# Antibody mutations against an Actinomycetes HEAT repeat protein

The surface this antibody Fv covers on its target, a HEAT repeat domain-containing protein from Actinomycetes, is mostly helical. Aromatic and aliphatic side chains lie under the heavy chain, while a polar stretch rich in acids and amides faces the light chain.

Target: MSRTFREAMWLMRRHDPQRREDGFNLLRPVAHEHVDELIEAFHAERDDHGLRYWLLELIGEARSDTALPVLAAQLDADDELFRTCAERSLRLLDTKEARRLLYEWNQRASGDHRRANRG

Starting design: VH: EVQLVQSGAEVKKPGESLKISCKGSGYTSIRYYIGWVRQMPGKGLEWMGIINPYLSDLRYSPSFQGQVTISADKSITTAYLQWSSLKASDTAMYYCARRDLFARPDTLHWGQGTLVTVSS VL: DIVMTQTPLSSPVTLGQPASISCRSSQSLLSGSGSTYLYWLQQRPGQPPRLLIYEASNRASGVPDRFSGSGAGTDFTLKISRVEAEDVGVYYCMQLREYPLTFGGGTKVEIK

Predicted complex (target, then binder):
Amino acid sequence: MSRTFREAMWLMRRHDPQRREDGFNLLRPVAHEHVDELIEAFHAERDDHGLRYWLLELIGEARSDTALPVLAAQLDADDELFRTCAERSLRLLDTKEARRLLYEWNQRASGDHRRANRG
Amino acid sequence: EVQLVQSGAEVKKPGESLKISCKGSGYTSIRYYIGWVRQMPGKGLEWMGIINPYLSDLRYSPSFQGQVTISADKSITTAYLQWSSLKASDTAMYYCARRDLFARPDTLHWGQGTLVTVSS
Amino acid sequence: DIVMTQTPLSSPVTLGQPASISCRSSQSLLSGSGSTYLYWLQQRPGQPPRLLIYEASNRASGVPDRFSGSGAGTDFTLKISRVEAEDVGVYYCMQLREYPLTFGGGTKVEIK
Repeated sequence: MSRTFREAMWLMRRHDPQRREDGFNLLRPVAHEHVDELIEAFHAERDDHGLRYWLLELIGEARSDTALPVLAAQLDADDELFRTCAERSLRLLDTKEARRLLYEWNQRASGDHRRANRG
Repeated sequence: EVQLVQSGAEVKKPGESLKISCKGSGYTSIRYYIGWVRQMPGKGLEWMGIINPYLSDLRYSPSFQGQVTISADKSITTAYLQWSSLKASDTAMYYCARRDLFARPDTLHWGQGTLVTVSS
Repeated sequence: DIVMTQTPLSSPVTLGQPASISCRSSQSLLSGSGSTYLYWLQQRPGQPPRLLIYEASNRASGVPDRFSGSGAGTDFTLKISRVEAEDVGVYYCMQLREYPLTFGGGTKVEIK
């Protein structure tokens, strides 16, 4: 586990908004080097909903096929912001499998809209 | 396009309560913070505090701690500034400002302002 | 708290001539990630503030190239190369390095 990743995670968990931003900005340009660590941290974080979202944003910044399973899972997340982040991340990744996942997800979403009459 | 729309001007008497609002539109990223800034008549800008409801971040300037309440309703993308008992010295223009911390280029968007007048 | 000291208080300028505004912070605005958290705002008469310069030297979207920011650490400058009538207003420096966020006292630019 890299020293940079440990430092960034420590900063993002502070109760100081500037320290959180500093931690995020340490990882953003090098997210591709930390994909496995980011995914592990995302799955490990159960309580801090906002930190989970920032980790998902970093996972998307990594532009890595390794993230396909976690991004696919978040396409069906309860929180719209997580769904939107996953969709955007898959569009930016733009591999054949990412495009297939988005196509299949759009088919599910279209079917739900046709059947749902919620006002 | 990001827009911040604040509630309308208020004329109040000392001792009355007040809650003003700042409604955002145009994006849904939780990476933003909403700040409140006071500008007293003919004076400069003063930062009052900041909120991010998804990060549970709420910070007050020491000068405003205990003087106002900052809150938000993330379901309608609205931040609030509230007084339990207004004073004449609260007469000022109040701005909300939003920074999307991770946008490139960096952004800082301001609401149109809410004039609060407190007089006998 | 980081104290922001801004000079001059007032800058009357002949149309087409340059203006220069100084801002000094009581401590460094450089972050551990290499960003410098110094921002310049313009407030035209009767309007909300708007962002001119972010991170000391970068022009915000839509800001004319006659505006430029420079400086590092604790000493910063905003320059307007040729002042136009629409540049009348008050200019503020602002630091976002640490809370509480703080502003300079403002510099009024006006046409003489």

All structures and binding effects here are computed by a model, not measured. Numbering is sequential along each chain. Binder residues are marked heavy or light, and unmarked residues are the target's.

## Heavy Tyr33→Met/Leu55→Thr/Phe102→Tyr

Evaluating heavy Tyr33→Met/Leu55→Thr/Phe102→Tyr. Verdict: a predicted loss against the starting design.

Originally, heavy Tyr33 rests on target Pro17, heavy Leu55 on Gly50 and Trp54, and heavy Phe102 on Phe24 and Trp54. The candidate cannot be placed reliably. An added hydroxyl may suit that aromatic patch poorly, but any of the three mutations could be responsible.

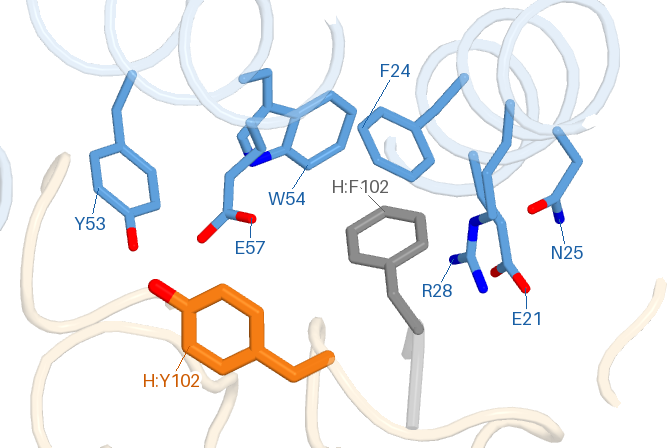
Heavy Phe102→Tyr is overlaid on the earlier pose, with the old side chain gray, the new one orange, and target residues including Phe24 and Trp54 blue. Only one of the repeated predictions is pictured each time, with dashes for its possible hydrogen bonds; only those that persist from model to model count as bonds in the text.

## Heavy Ile30→Val/Phe102→Thr

Note: the heavy Ile30→Val/Phe102→Thr variant is predicted to bind less tightly than the starting design.

Heavy Ile30 normally lies against target Tyr53 and Leu81. Valine shortens it, while threonine removes the ring facing Phe24 and Trp54. Reduced hydrophobic contact is a plausible cause, though there is no dependable structure to check.

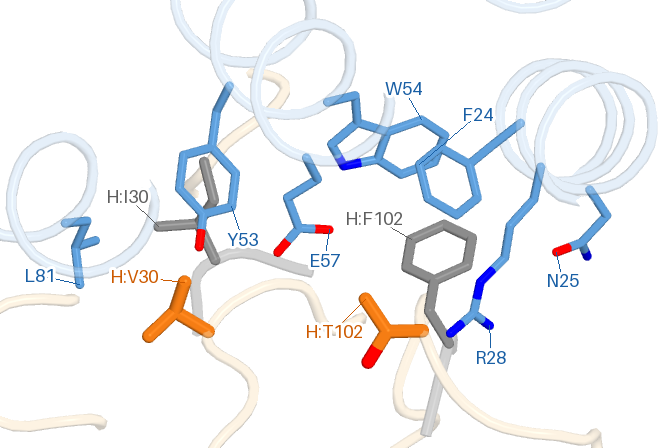
Heavy Phe102→Thr/Ile30→Val appears with target Phe24, Tyr53, Trp54 and Leu81.

## Light Leu96→Gln/Arg97→Leu

Per the model, light Leu96→Gln/Arg97→Leu probably impairs recognition of the target.

In the starting design, light Leu96 only grazes Gln18, but light Arg97 forms a salt bridge with Asp22. Leucine cannot pair with an acid, which may contribute, although the new geometry is uncertain. The starting design remains the best so far.

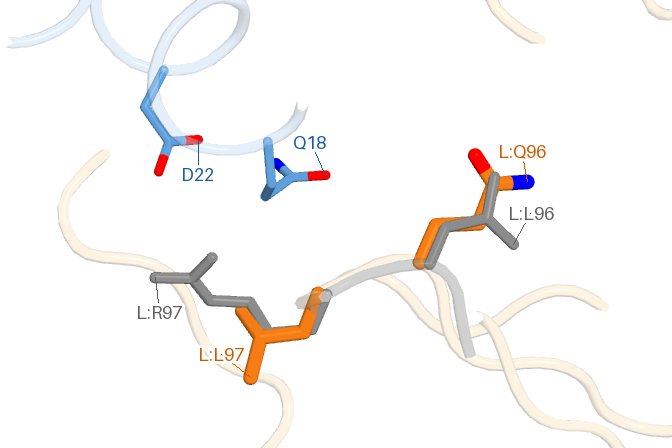
Light Arg97→Leu/Leu96→Gln is overlaid on the earlier pose beside target Gln18 and Asp22.

## Heavy Tyr54→Phe/Leu101→Pro / light Ser35→Arg

Predicted binding after heavy Tyr54→Phe/Leu101→Pro / light Ser35→Arg is much stronger.

Heavy Leu101 lies against charged Glu21, whereas the proline meets Trp54, a more natural partner for a nonpolar ring, and may also stiffen CDR-H3. Light Arg35 reaches Asn25, where serine has no lasting contact. Heavy Phe54 touches His49 and Leu81 more lightly than the tyrosine does.

Nearby, heavy Ile30 gains Glu80, heavy Arg31 gains Arg88, heavy Leu55 trades Gly50 and Trp54 for Tyr53, and heavy Asp57 loses its salt bridge to Arg20. No single mutation can take the credit, and all three carry forward.

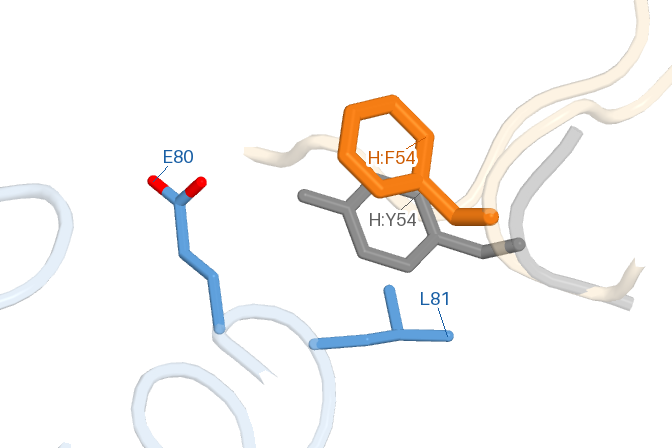
Heavy Tyr54→Phe is shown near target Glu80 and Leu81, with the old binder overlaid on the new pose.

## Heavy Leu55→Ile/Arg104→Tyr / light Glu98→Asn

Evaluating heavy Leu55→Ile/Arg104→Tyr / light Glu98→Asn. Verdict: a large predicted loss.

Heavy Tyr104 replaces a like-charge approach to target Arg28 with a hydrogen bond, which looks favorable. However, heavy Ile55 sits on Arg20 and Gly50 instead of Tyr53 and Leu81, the heavy chain's contacts with Glu80 and Arg88 lapse, and light Asn98 loses a faint touch on Gln18. Poorer packing around Leu81 may outweigh the new bond.

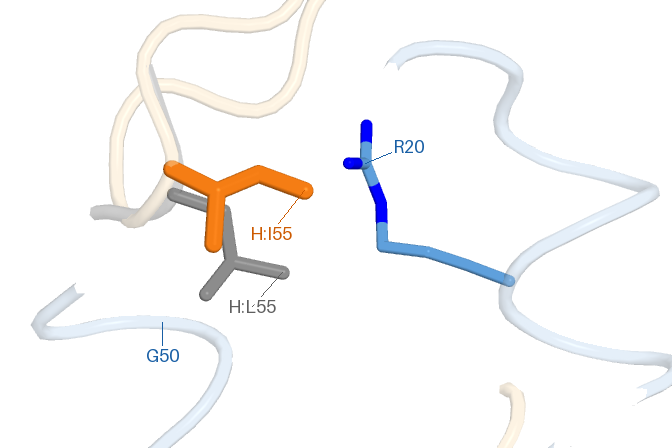
Heavy Leu55→Ile is shown near target Arg20 and Gly50, with the old binder overlaid on the new pose.

## Heavy Ser29→Trp/Arg31→His/Arg104→Gln

Note: the heavy Ser29→Trp/Arg31→His/Arg104→Gln variant is expected to bind less tightly than the best design so far.

Heavy His31 keeps Tyr53 but loses arginine's salt bridge to Glu57, a plausible cost of a shorter, mostly neutral side chain. Heavy Trp29, like the serine, finds no stable partner, and heavy Leu55 leaves Tyr53 and Leu81. Heavy Gln104 removes a positive charge beside Arg28 without rescuing the combination.

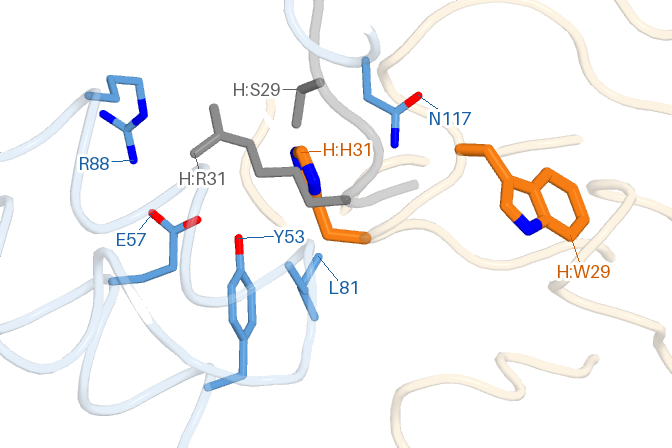
Heavy Arg31→His/Ser29→Trp appears with target Tyr53, Glu57, Leu81 and Arg88.

## Heavy Ser29→Trp / light Arg35→Leu

Per the model, heavy Ser29→Trp / light Arg35→Leu probably impairs recognition severely.

Light Leu35 gives up Asn25 and only brushes Arg28. The binder shifts, and heavy Leu55 again leaves Tyr53 and Leu81. Leucine may be a poor match for this polar edge, though bulky heavy Trp29, still without a partner, could act indirectly.

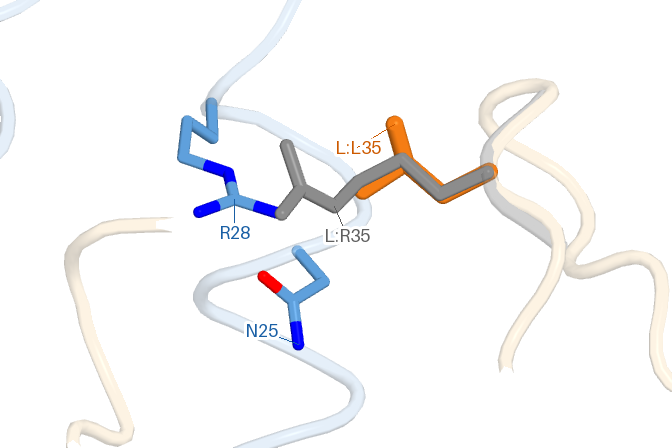
Light Arg35→Leu is shown near target Asn25 and Arg28, with the old binder overlaid on the new pose.

## Light Ser31→Ala/Tyr99→Thr

Computed binding after light Ser31→Ala/Tyr99→Thr is stronger.

Light Tyr99 simply rests on Pro17. Threonine keeps that contact and hydrogen-bonds to Asp16 through both backbone and side chain, suggesting that a small polar residue fits this target loop better. Light Ala31 settles against Asp22, which the serine only skims, and the backbones of light Gly32 and Ser33 now bond to the same acid. Heavy Arg59 loses its salt bridge to Asp16. Both mutations carry forward, their shares unresolved.

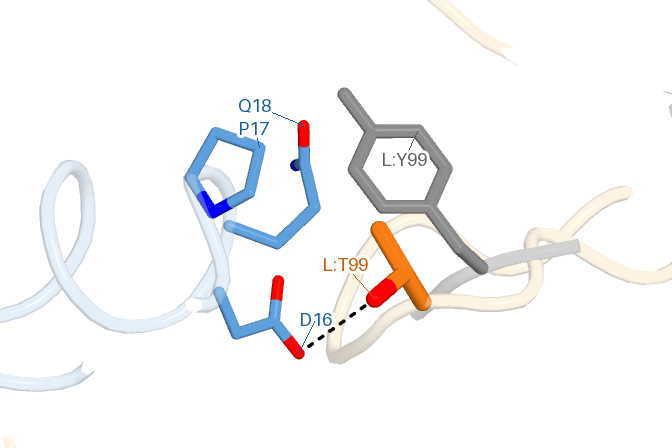
Light Tyr99→Thr appears with target Asp16, Pro17 and Gln18.

## Heavy Tyr33→Phe/Phe54→Lys

Evaluating heavy Tyr33→Phe/Phe54→Lys. Verdict: a predicted loss.

Heavy Phe33 still meets Pro17 and heavy Lys54 still meets Leu81, so the contacts explain little. A charged lysine may be a poorer neighbor for leucine than a ring is. Elsewhere, heavy Arg104 gains a salt bridge to Glu61 but approaches positive Arg28.

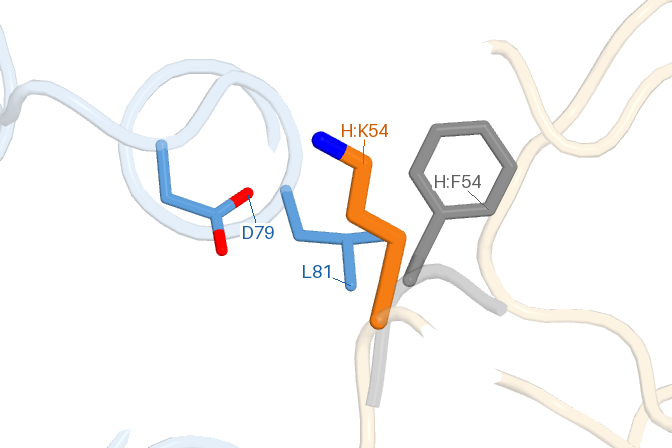
Heavy Phe54→Lys appears with target Asp79 and Leu81.

## Light Tyr37→Ala/Arg97→Lys

Note: the light Tyr37→Ala/Arg97→Lys variant is predicted to bind far less tightly than the best design so far.

Light Tyr37 hydrogen-bonds to Asp22 and Asn25, while light Arg97 by now only skims Gln18 and Arg19. Neither replacement holds a contact, and the binder docks differently. Losing tyrosine's reach and polar tip seems the likelier cause, though it is not isolated.

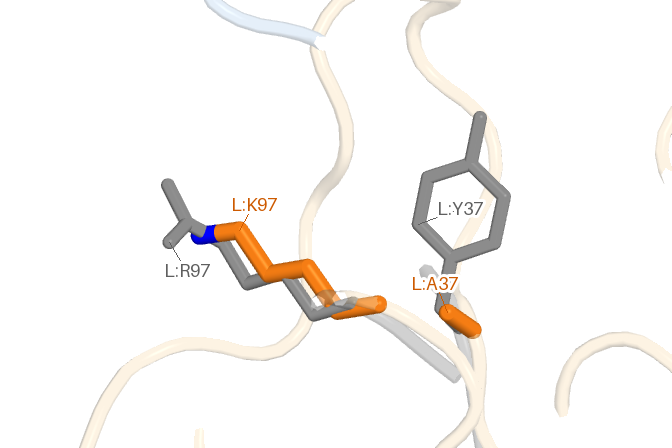
Light Tyr37→Ala/Arg97→Lys is shown with the old binder overlaid on the new pose and no target residue near enough to draw.

## Heavy Tyr33→Arg / light Ser33→Asn/Arg35→His

Per the model, heavy Tyr33→Arg / light Ser33→Asn/Arg35→His probably weakens recognition sharply.

The mutations alter three working contacts: heavy Tyr33 on Pro17, light Arg35 on Asn25, and light Ser33, which bonds to Asp22 while tucked against Asn25 and Leu26. Asparagine may be too large for that space, but without a trustworthy pose the cause stays open.

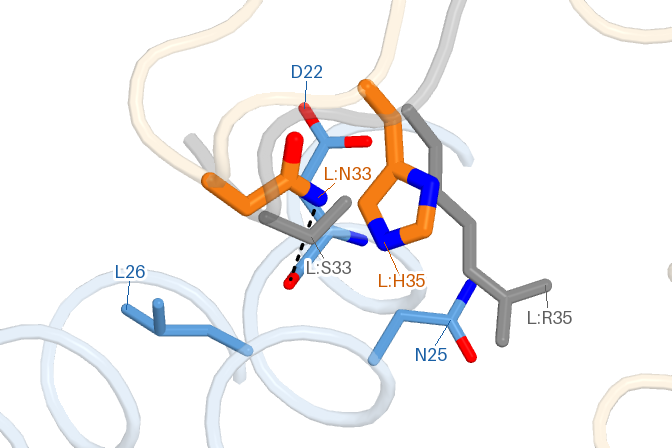
Light Ser33→Asn/Arg35→His appears with target Asp22, Asn25 and Leu26.

## Heavy Asn52→Phe / light Gly32→His

Modelled binding after heavy Asn52→Phe / light Gly32→His is stronger.

Light His32 retains glycine's backbone bond to Asp22 and adds a ring that hydrogen-bonds to Glu7 and leans on Leu11, widening the covered surface. Heavy Phe52 just reaches Leu81, where asparagine has no regular partner. Heavy Arg99 also gains a bond to Gln18. The contacts point toward the histidine, but the mutations are tested only together, and both carry forward.

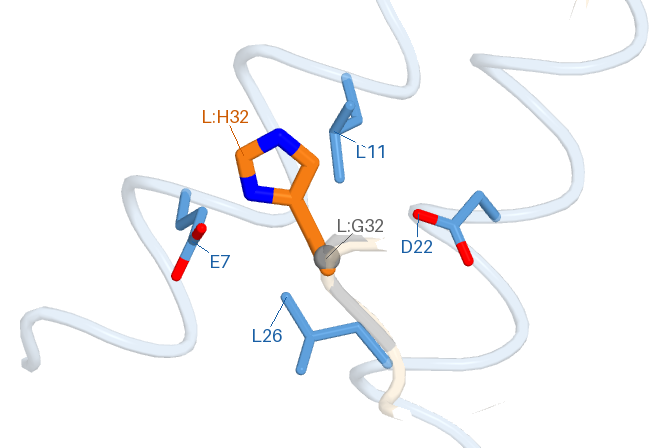
Light Gly32→His appears with target Glu7, Leu11, Asp22 and Leu26.

## Heavy Tyr33→Phe/Arg59→Leu

Evaluating heavy Tyr33→Phe/Arg59→Leu. Verdict: predicted neutral.

Both positions stay against Pro17, although heavy Leu59 cannot keep arginine's bond to the His15 backbone. Nonpolar contact with the proline may be what matters here. This also suggests that heavy Lys54 accounts for the earlier loss alongside heavy Phe33. Neither mutation is kept.

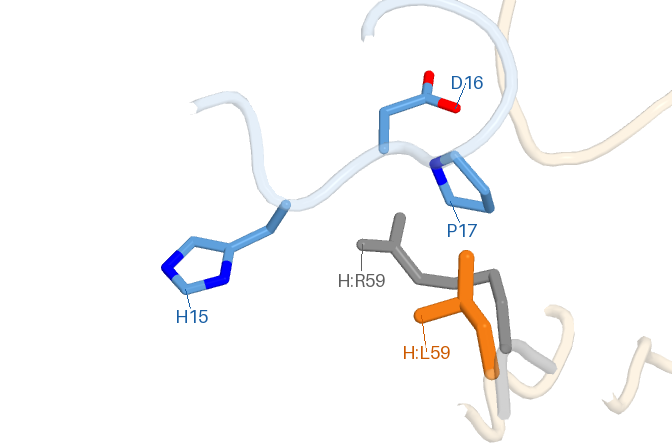
Heavy Arg59→Leu appears with target His15, Asp16 and Pro17.

## Heavy Phe102→Arg / light Thr99→Ser

Note: the heavy Phe102→Arg / light Thr99→Ser variant is expected to bind far less tightly than the best design so far.

Heavy Phe102 nestles among Phe24, Tyr53, Trp54 and Glu57, with its backbone bonded to Arg28. Arginine would bring charge into this largely aromatic site, while light Ser99 keeps a hydroxyl that could serve Asp16. The heavy mutation looks more disruptive, but no reliable complex emerges to confirm it.

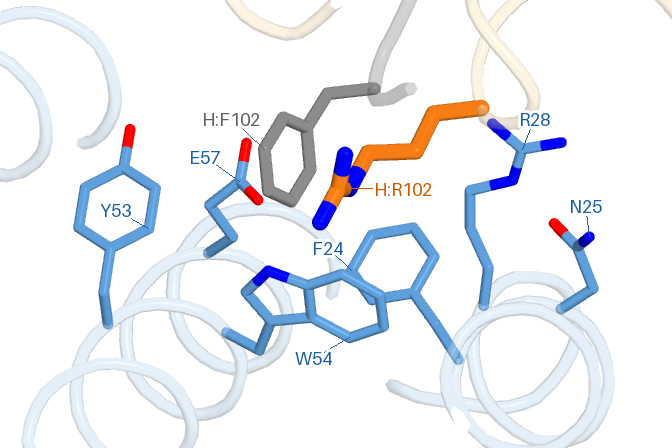
Heavy Phe102→Arg appears with target Phe24, Arg28, Tyr53, Trp54 and Glu57.

## Heavy Phe54→Tyr / light Tyr37→Arg

Per the model, heavy Phe54→Tyr / light Tyr37→Arg probably leaves recognition about the same.

Either ring at heavy position 54 lies on Leu81. Light Arg37 exchanges tyrosine's bonds to Asp22 and Asn25 for a salt bridge with Glu21, while the bonds from heavy Arg99 and light Leu96 to Gln18 lapse. Unlike alanine, arginine still reaches the acidic stretch, which may offset those losses. The best design so far is unchanged.

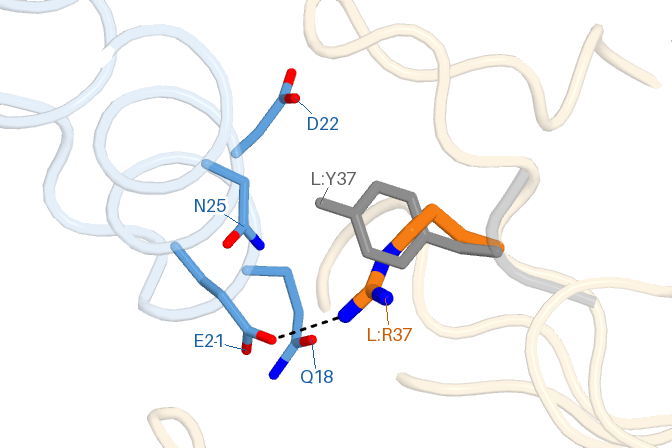
Light Tyr37→Arg appears with target Gln18, Glu21, Asp22 and Asn25.

## Heavy Phe102→Gln / light Arg97→Ile

Predicted binding after heavy Phe102→Gln / light Arg97→Ile is weaker.

Heavy Gln102 keeps Phe24 and Trp54 but loses Tyr53, Glu57 and the backbone bond to Arg28, suggesting that an amide fills the site less well than a ring. Light Ile97 removes a like charge near Arg19 but makes only glancing contact there.

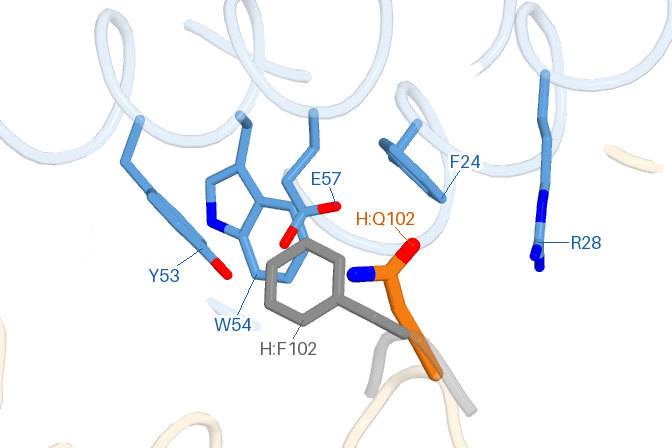
Heavy Phe102→Gln appears with target Phe24, Arg28, Tyr53, Trp54 and Glu57.

## Heavy Phe102→Met / light Ser33→Asp

Evaluating heavy Phe102→Met / light Ser33→Asp. Verdict: a large predicted loss.

Methionine is hydrophobic but lacks the flat ring that sits among the target's aromatics. Light Asp33 would put a negative charge where serine bonds to Asp22. Either could hurt, and the model settles on no convincing arrangement.

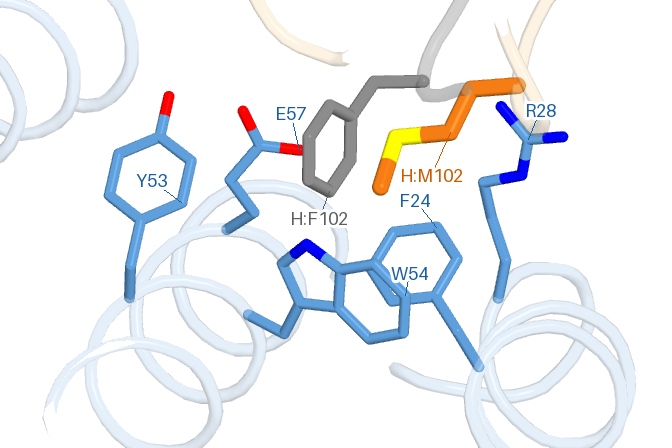
Heavy Phe102→Met appears with target Phe24, Tyr53 and Trp54.

## The overall best design

The best design comes from the heavy Asn52→Phe / light Gly32→His candidate. In total it carries heavy Asn52→Phe/Tyr54→Phe/Leu101→Pro and light Ser31→Ala/Gly32→His/Ser35→Arg/Tyr99→Thr. It is predicted to bind far better than the starting design, with a confidently modelled interface.

Final design: VH: EVQLVQSGAEVKKPGESLKISCKGSGYTSIRYYIGWVRQMPGKGLEWMGIIFPFLSDLRYSPSFQGQVTISADKSITTAYLQWSSLKASDTAMYYCARRDPFARPDTLHWGQGTLVTVSS VL: DIVMTQTPLSSPVTLGQPASISCRSSQSLLAHSGRTYLYWLQQRPGQPPRLLIYEASNRASGVPDRFSGSGAGTDFTLKISRVEAEDVGVYYCMQLRETPLTFGGGTKVEIK

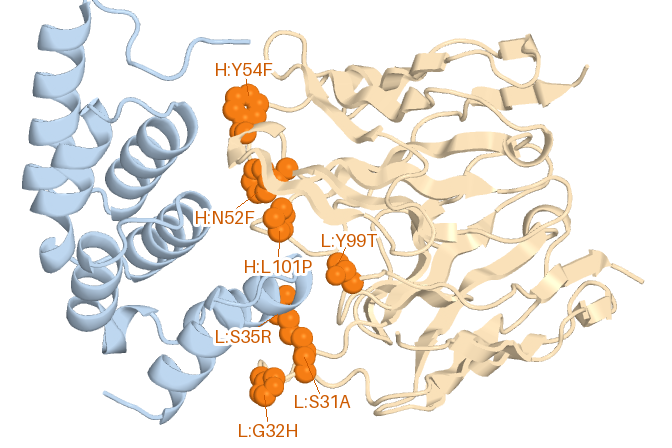
The whole final complex shows the target in pale blue, the binder in pale orange, and side chains that differ from the start as orange spheres.

## What this target wants from a binder

On the heavy chain, the predictions favor nonpolar packing around Phe102, which sits among target Phe24, Tyr53 and Trp54 with heavy Pro101 alongside. Every candidate replacing that phenylalanine fares worse, though always with other mutations present. Target Leu81 is covered by heavy Ile30, heavy Leu55 and a phenylalanine or tyrosine at heavy 54, and either ring at heavy 33 serves Pro17. Heavy Arg31 and heavy Arg99 supply positive partners for Glu57 and Glu21.

On the light chain, they favor hydrogen bonding: light His32 to Glu7 and Asp22, compact light Ser33 to Asp22, and light Thr99 to Asp16. Long polar side chains suit the stretch from Glu21 to Asn25, with arginine at light 35 and tyrosine, or possibly arginine, at light 37.

As inferences from combined mutations, the predictions argue against replacing heavy Phe102 or heavy Arg31, putting lysine against target Leu81, placing an acid beside target Asp22, or stripping the polar reach from light positions 35 and 37.